# Side-chain substitutions in a minibinder against a DUF2199 protein

The target was a DUF2199 domain-containing protein from Pseudomonadota.

Target sequence: MEATEEERARDFRLSDDFCAFREEHFFVRCVLKIPIVDSDSEVFEFGVWSTLSAENFWRYVETFDDQDQSKLGEMFGWFSNRLAGYPDTQGLACHVVPQDNRQRPTIVLEPTDHPLAIQQREGVTLDYVLRYLHDNGVL

Starting binder: MQFTREEEKDPIDLFLEYLEKVNGKIKGYGAFVAVRKKETGEVLLSSSKDVFSKKKSSEESSKSLFLRLMRER

In silico complex, binder last:
Amino acid sequence: MEATEEERARDFRLSDDFCAFREEHFFVRCVLKIPIVDSDSEVFEFGVWSTLSAENFWRYVETFDDQDQSKLGEMFGWFSNRLAGYPDTQGLACHVVPQDNRQRPTIVLEPTDHPLAIQQREGVTLDYVLRYLHDNGVL
Amino acid sequence: MQFTREEEKDPIDLFLEYLEKVNGKIKGYGAFVAVRKKETGEVLLSSSKDVFSKKKSSEESSKSLFLRLMRER
């Protein structure tokens, strides 16, 4: 018997940087960086979430306030957002890469044929970025 | 017709449903997009006022709040 949507909602614990579901599934707030090939000073970024294994999640939490958190190394995860303008991004394999100086971790997508993964490794043009921002009501 | 039970929804799909309910498009827990300066991190354009750095201590750190929420049932 499936739990109701409201019953499942009570099993989430959410803060600005962490989410847990039933102490079984864990998510961290991340940044996906996409290079802009024709800009020397700007980067295109998404604020997103990724899963982590329970073991890696708690390592991340334990060291969250450390200045040198990059010492954890990369941690496998599943991309957890659906981004407008892309085919289904949820569930893309990725690595969460903790950053120093109390910055949110970055995401590196596995190098598949998915358009977002292609864009991360090849970059996008500034014109593409401006058009994307316009289409999503930022400009 | 297949003789199988329907599987529960993927935890990521449940997460997205939950975020939609609590965040709406304005609360800052959802996805957002930005353009930033590489060297300084200065946000030049953004769909949200959320920050790309971890929340710094003000009244209660993100870690401290989360651990308290995990203990509360």
């Amino acid at each position: 018997m499936e739990a109701t949507e409201e019953e499942r909602a009570r099993d989430f614990r959410l803060s600005d940087d962490f989410c847990a579901f039933r102490e079984e599934h864990f998510f961290v707030r991340c940044v996906l960086k996409i290079p802009i090939v024709d800009s020397d000073s700007e980067v295109f970024e998404f604020g997103v979430w990724s899963t982590l294994s329970a073991e890696n999640f708690w390592r991340y939490v334990e060291t969250f306030d450390d200045q040198d958190q990059s010492k954890l190394g990369e941690m496998f995860g599943w991309f957890s957002n659906r981004l407008a303008g892309y085919p289904d991004t949820q569930g893309l394999a990725c690595h969460v890469v903790p950053q120093d100086n109390r910055q949110r971790p970055t995401i590196v997508l596995e190098p598949t044929d998915h358009p977002l993964a292609i864009q991360q490794r090849e970059g996008v043009t500034l014109d593409y970025v401006l058009r994307y921002l316009h289409d999503n009501g930022v400009l | 017709m297949q003789f199988t039970r329907e599987e529960e929804k993927d935890p990521i799909d449940l997460f997205l449903e939950y975020l939609e309910k609590v965040n709406g498009k304005i609360k800052g827990y959802g996805a957002f997009v930005a353009v930033r300066k590489k060297e300084t991190g200065e946000v030049l354009l953004s769909s949200s006022k959320d920050v790309f750095s971890k929340k710094k201590s003000s009244e209660e750190s993100s870690k401290s709040l989360f651990l308290r929420l995990m203990r509360e049932r």

All structures and binding outcomes here came from computation, and none was measured.

## Lys55Tyr and Leu67Ile

The first variant, with binder substitutions Lys55Tyr and Leu67Ile, ranked worse than the starting design, our initial template. Lys55 had only grazed the target, whereas tyrosine rested against target Gln103. Isoleucine kept leucine's contact with target Trp58. Neither site showed a clear loss, but binder Val51 gave up a backbone hydrogen bond to target Arg104.

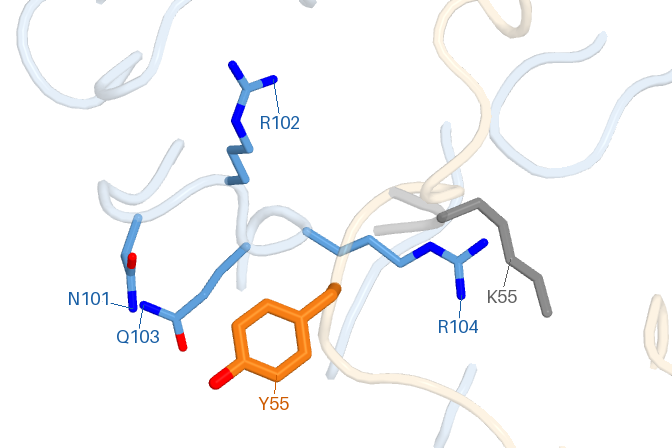
Lys55Tyr near target Arg102, Gln103 and Arg104, with the old binder laid onto the new pose; in close-ups, old side chains are gray, new ones orange and target residues blue. The close-ups each come from a single predicted structure, whose polar contacts are dashed; the discussion ignores those that don't recur across predictions.

## Arg36Lys and Lys63Met

With Arg36Lys and Lys63Met, predicted affinity decreased. Lysine at 36 preserved the salt bridge to target Glu45. Methionine at 63, lacking an amino group, lost the hydrogen bonds to the backbone of target Val61 and Glu62, along with contact with target Phe64. That made it the likelier culprit.

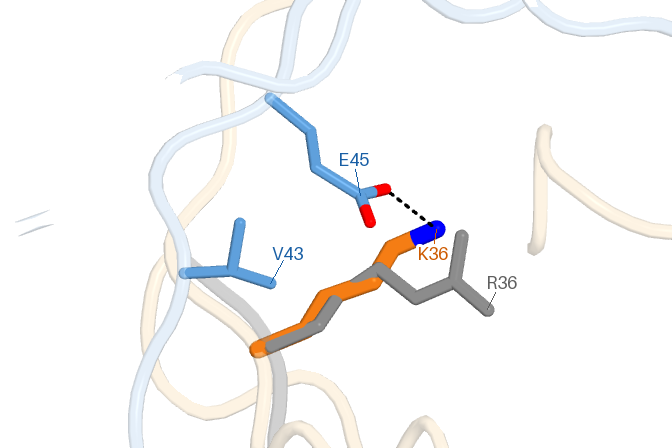
Arg36Lys beside target Val43 and Glu45.

## Glu7Val and Ser46Glu

The pairing of Glu7Val with Ser46Glu was computed to be unfavorable. Position 7 had no steady target contact in either form, and position 46 only brushed target Val138. These contacts did not explain the result.

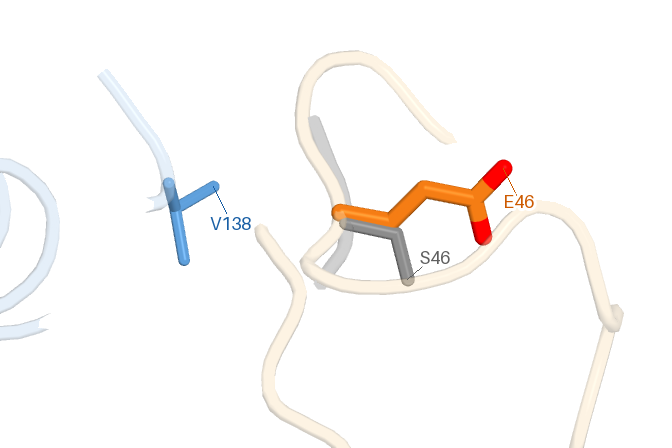
Ser46Glu near target Val138.

## Ser47Ala and Lys54Ala

The variant carrying Ser47Ala and Lys54Ala was predicted to bind more weakly. Position 47 stayed peripheral. Lys54 had lain along target Arg102, Gln103 and Arg104 and hydrogen-bonded to target Gln69 and the Phe64 backbone. Alanine made only a backbone bond to target Arg104. Binder Lys56 took over the Phe64 contacts, perhaps an incomplete repair in this loop arrangement.

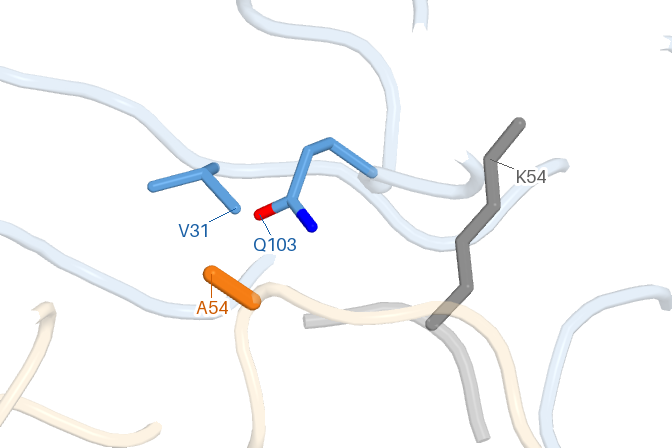
Lys54Ala with target Val31 and Gln103, the old binder laid onto the new pose.

## Leu14Met and Leu16Lys

Leu14Met with Leu16Lys ranked far worse. In the binder's first helix, Leu14 had touched target Arg8 and Phe21, and methionine kept only Phe21. Leu16 had rested against target Gln90, while lysine brought a positive charge close to target Arg82. Repulsion and thinner packing may both have contributed.

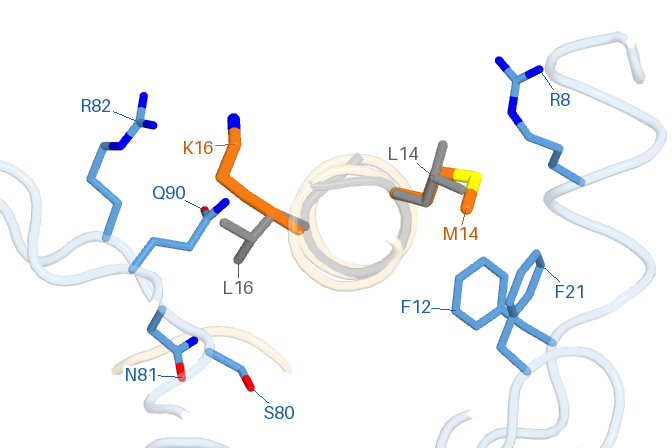
Leu14Met and Leu16Lys among target Arg8, Phe21, Arg82 and Gln90.

## Val33Ala and Val51Ser

For Val33Ala and Val51Ser, the predicted effect was negative. From the binder's first strand, Val33 had reached a hydrophobic cluster of target Phe44, Phe46, Tyr132 and Leu133. Alanine reached only Phe46, probably leaving that site underfilled. Serine at 51 lost the backbone bond to target Arg104, although the next two binder residues formed their own.

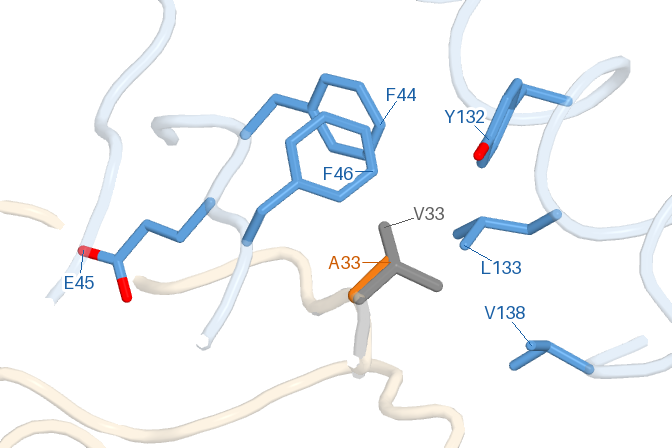
Val33Ala facing target Phe44, Phe46, Tyr132 and Leu133.

## Tyr29Phe and Leu69Tyr

Predicted affinity decreased with Tyr29Phe and Leu69Tyr. Phenylalanine retained tyrosine's contacts with target Leu14, Ser15 and Trp49, and Tyr69 added packing against target Arg13 and Leu14. Farther away, binder Phe52 lost touch with target Val31 and Glu45. The substituted sites themselves offered no clear explanation.

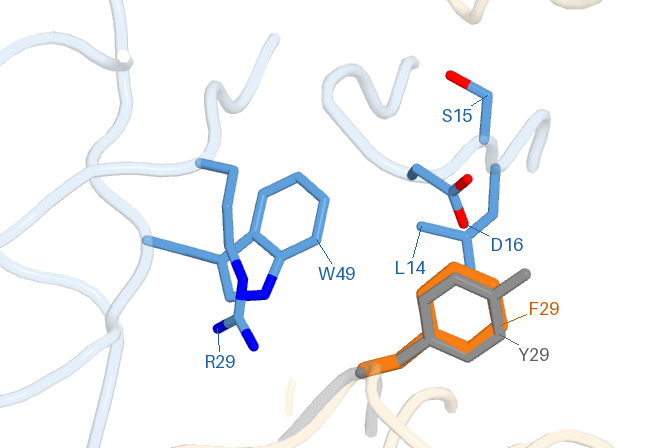
Tyr29Phe beside target Leu14, Ser15 and Trp49.

## Ala31Ser and Phe52Glu

Ala31Ser with Phe52Glu ranked about the same, so the template was retained. Serine, like alanine, sat against target Asn81. Glutamate gave up the ring's packing against target Val31, Glu45, Phe46 and Gly47, making a backbone bond to target Arg104 instead. Either that packing mattered little, or new bonds from the surrounding loop offset its loss.

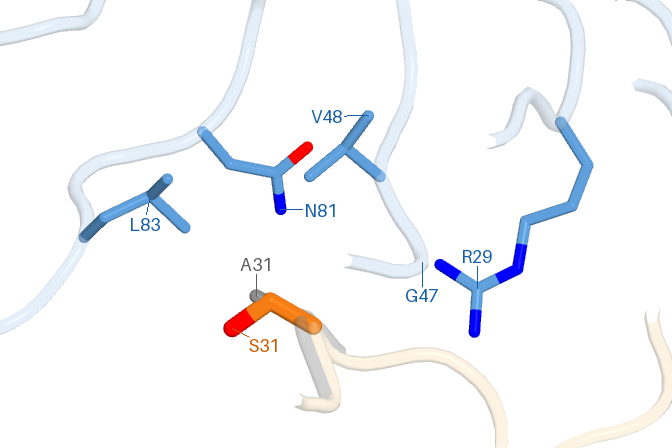
Ala31Ser near target Arg29, Gly47 and Asn81.

## Lys38Leu and Lys63Phe

The combination of Lys38Leu and Lys63Phe was computed to be unfavorable. Leucine reproduced the contacts of Lys38 with target Ser41, Glu42 and Val43. Phenylalanine at 63 lay against target Ser15 and Phe18, abandoning the backbone of target Val61 and Glu62. As with methionine, this suggested that the lysine's hydrogen bonds were useful.

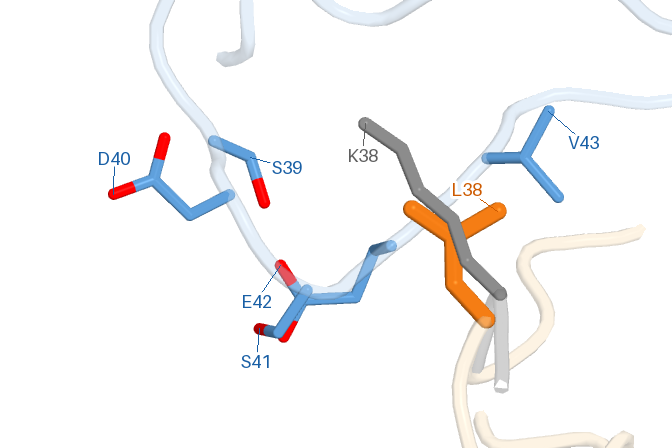
Lys38Leu alongside target Ser41, Glu42 and Val43.

## Ala34Thr and Glu72Pro

With Ala34Thr and Glu72Pro, the binder was predicted to bind more weakly. Threonine kept the strand's backbone pairing with target Glu45 and added a hydrogen bond to it. Near the binder's end, position 72 lost its backbone bond to target Arg13. Proline, which restricts the backbone and has no amide hydrogen, may have cost more than threonine offered.

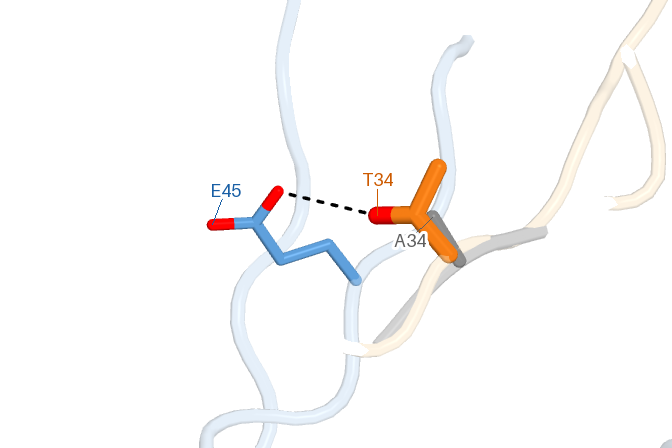
Ala34Thr next to target Glu45.

## Glu8Ala and Pro11Val

The variant with Glu8Ala and Pro11Val ranked better and became the template. Glu8 had scarcely met target Arg22, whereas alanine nestled against target Trp78. Pro11 had touched only target His25, and valine added target Phe21 and Phe27. Binder Phe3 and Arg5 also engaged target Trp78. Small nonpolar side chains plausibly suited this aromatic surface, and removing proline may have helped the helix, though neither substitution was tested alone.

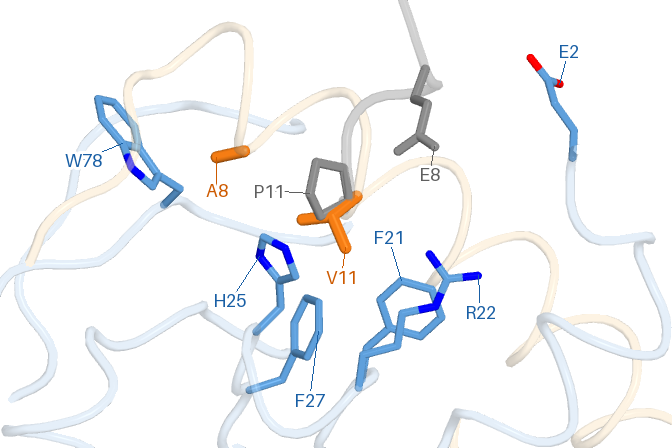
Pro11Val and Glu8Ala with target Phe21, His25, Phe27 and Trp78.

## Phe32Met and Ser61Asp

Adding Phe32Met and Ser61Asp left predicted affinity essentially unchanged, and neither was kept. Methionine lost the ring's packing against target Arg29 and Gly47 but preserved the backbone bond to the latter, suggesting that the ring was dispensable. Ser61 had made no steady contact, and aspartate sat near the like charge of target Asp65 without an evident net penalty.

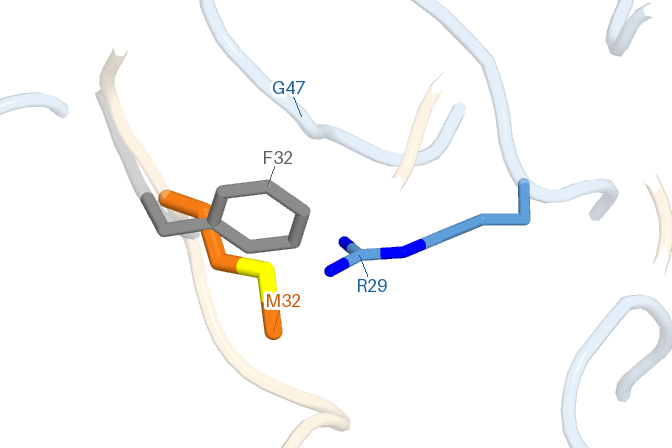
Phe32Met beside target Arg29 and Gly47.

## Tyr18Leu and Lys55Ala

Tyr18Leu together with Lys55Ala had a negative predicted effect. Tyr18 had covered target Ala9, Phe12 and Leu14, and the smaller leucine no longer reached Ala9. Position 55 moved from the fringe of target Arg104 to contacts with target Asp16 and Asp17. Reduced coverage at 18 or the shifted loop could have been responsible.

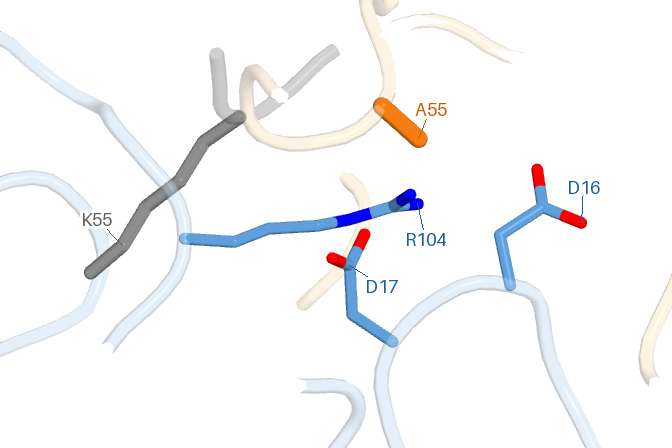
Lys55Ala with target Asp16, Asp17 and Arg104, the old binder laid onto the new pose.

## Leu14Asn and Lys37Tyr

The variant bearing Leu14Asn and Lys37Tyr ranked worse. Polar asparagine lost leucine's packing against target Arg8 and Phe21, and nearby binder Val11 slipped off target Phe21 and Phe27. Tyrosine at 37 traded a hydrogen bond to target Ser41 for packing against it and target Glu42. Taken with the methionine variant, this hinted that leucine's shape suited position 14.

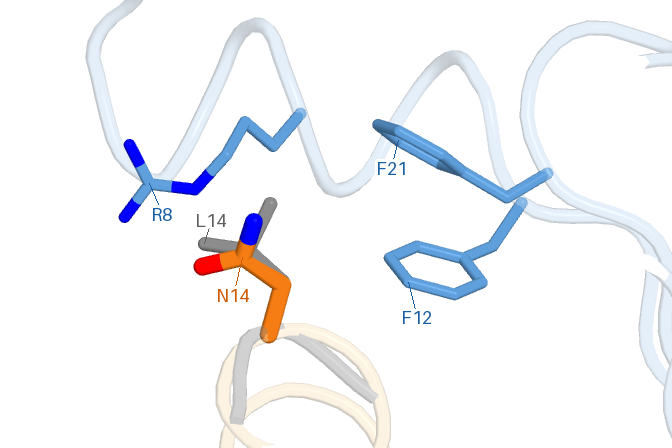
Leu14Asn near target Arg8, Phe12 and Phe21.

## Lys21Ile and Val51Ile

Lys21Ile and Val51Ile were computed to be neutral together, and the template stayed. Isoleucine at 21 still touched target Glu5 but could not form the salt bridge. A new bridge from binder Glu17 to target Arg8 may have compensated. Position 51 kept its backbone bond to target Arg104.

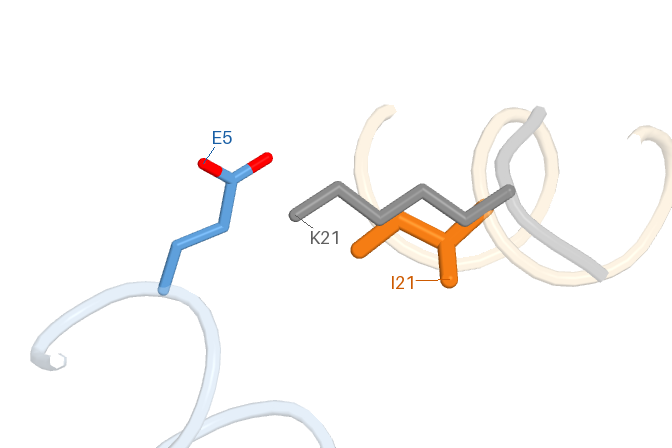
Lys21Ile beside target Glu5.

## Phe32His and Lys54Pro

With Phe32His and Lys54Pro, predicted affinity increased, and both were carried forward. Histidine, like methionine, kept only the backbone bond to target Gly47, while binder Val51 now covered target Arg29 and Gly47. In this template, Lys54 had only skimmed the target, so it had little to lose. Proline settled against target Gln103, and binder Lys55 made the bonds to target Phe64 and Gln69 once made by Lys54. Proline may have set the loop in a way alanine had not, but its share could not be separated from histidine's.

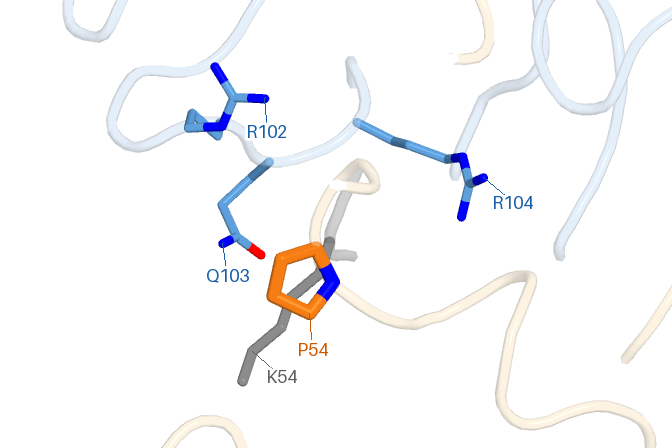
Lys54Pro alongside target Arg102, Gln103 and Arg104.

## What the target wants from a binder

The best design combined Glu8Ala, Pro11Val, Phe32His and Lys54Pro. It ranked far better than the start, and its interface was predicted with confidence.

Final binder: MQFTREEAKDVIDLFLEYLEKVNGKIKGYGAHVAVRKKETGEVLLSSSKDVFSPKKSSEESSKSLFLRLMRER

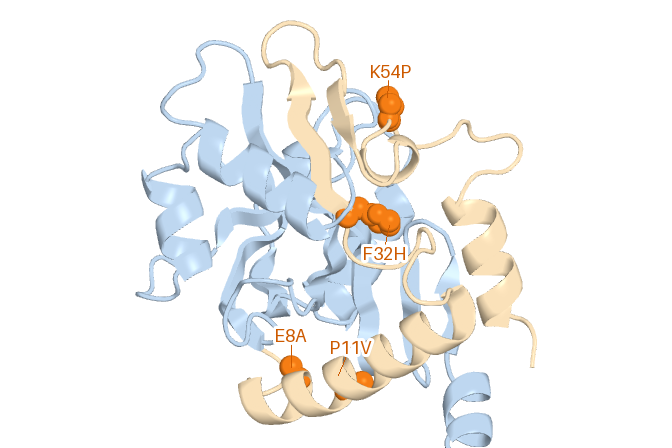
The final complex, with the target pale blue, the binder pale orange and side chains that differ from the start as orange spheres.

Because substitutions came in pairs, preferences at single positions remained inferences. In the binder's first helix, the predictions favored small nonpolar residues at 8 and 11 against the target's aromatic patch, leucine at 14 and 16, and tyrosine at 18. Along the strand, they favored backbone pairing with target Val43, Glu45 and Gly47, with valine at 33 filling the hydrophobic cluster. Position 32 did not need phenylalanine.

In the binder's loop, the predictions favored proline at 54 alongside histidine at 32, with Lys55 reaching target Phe64 and Gln69. In the second helix, they favored lysine at 63 for its bonds to the target backbone. Binder Phe15 and Phe66 made broad hydrophobic contacts but were never varied.

The predictions argued against a positive charge at 16 near target Arg82, a polar residue at 14, a smaller one at 33, nonpolar replacements at 63, and possibly proline at 72.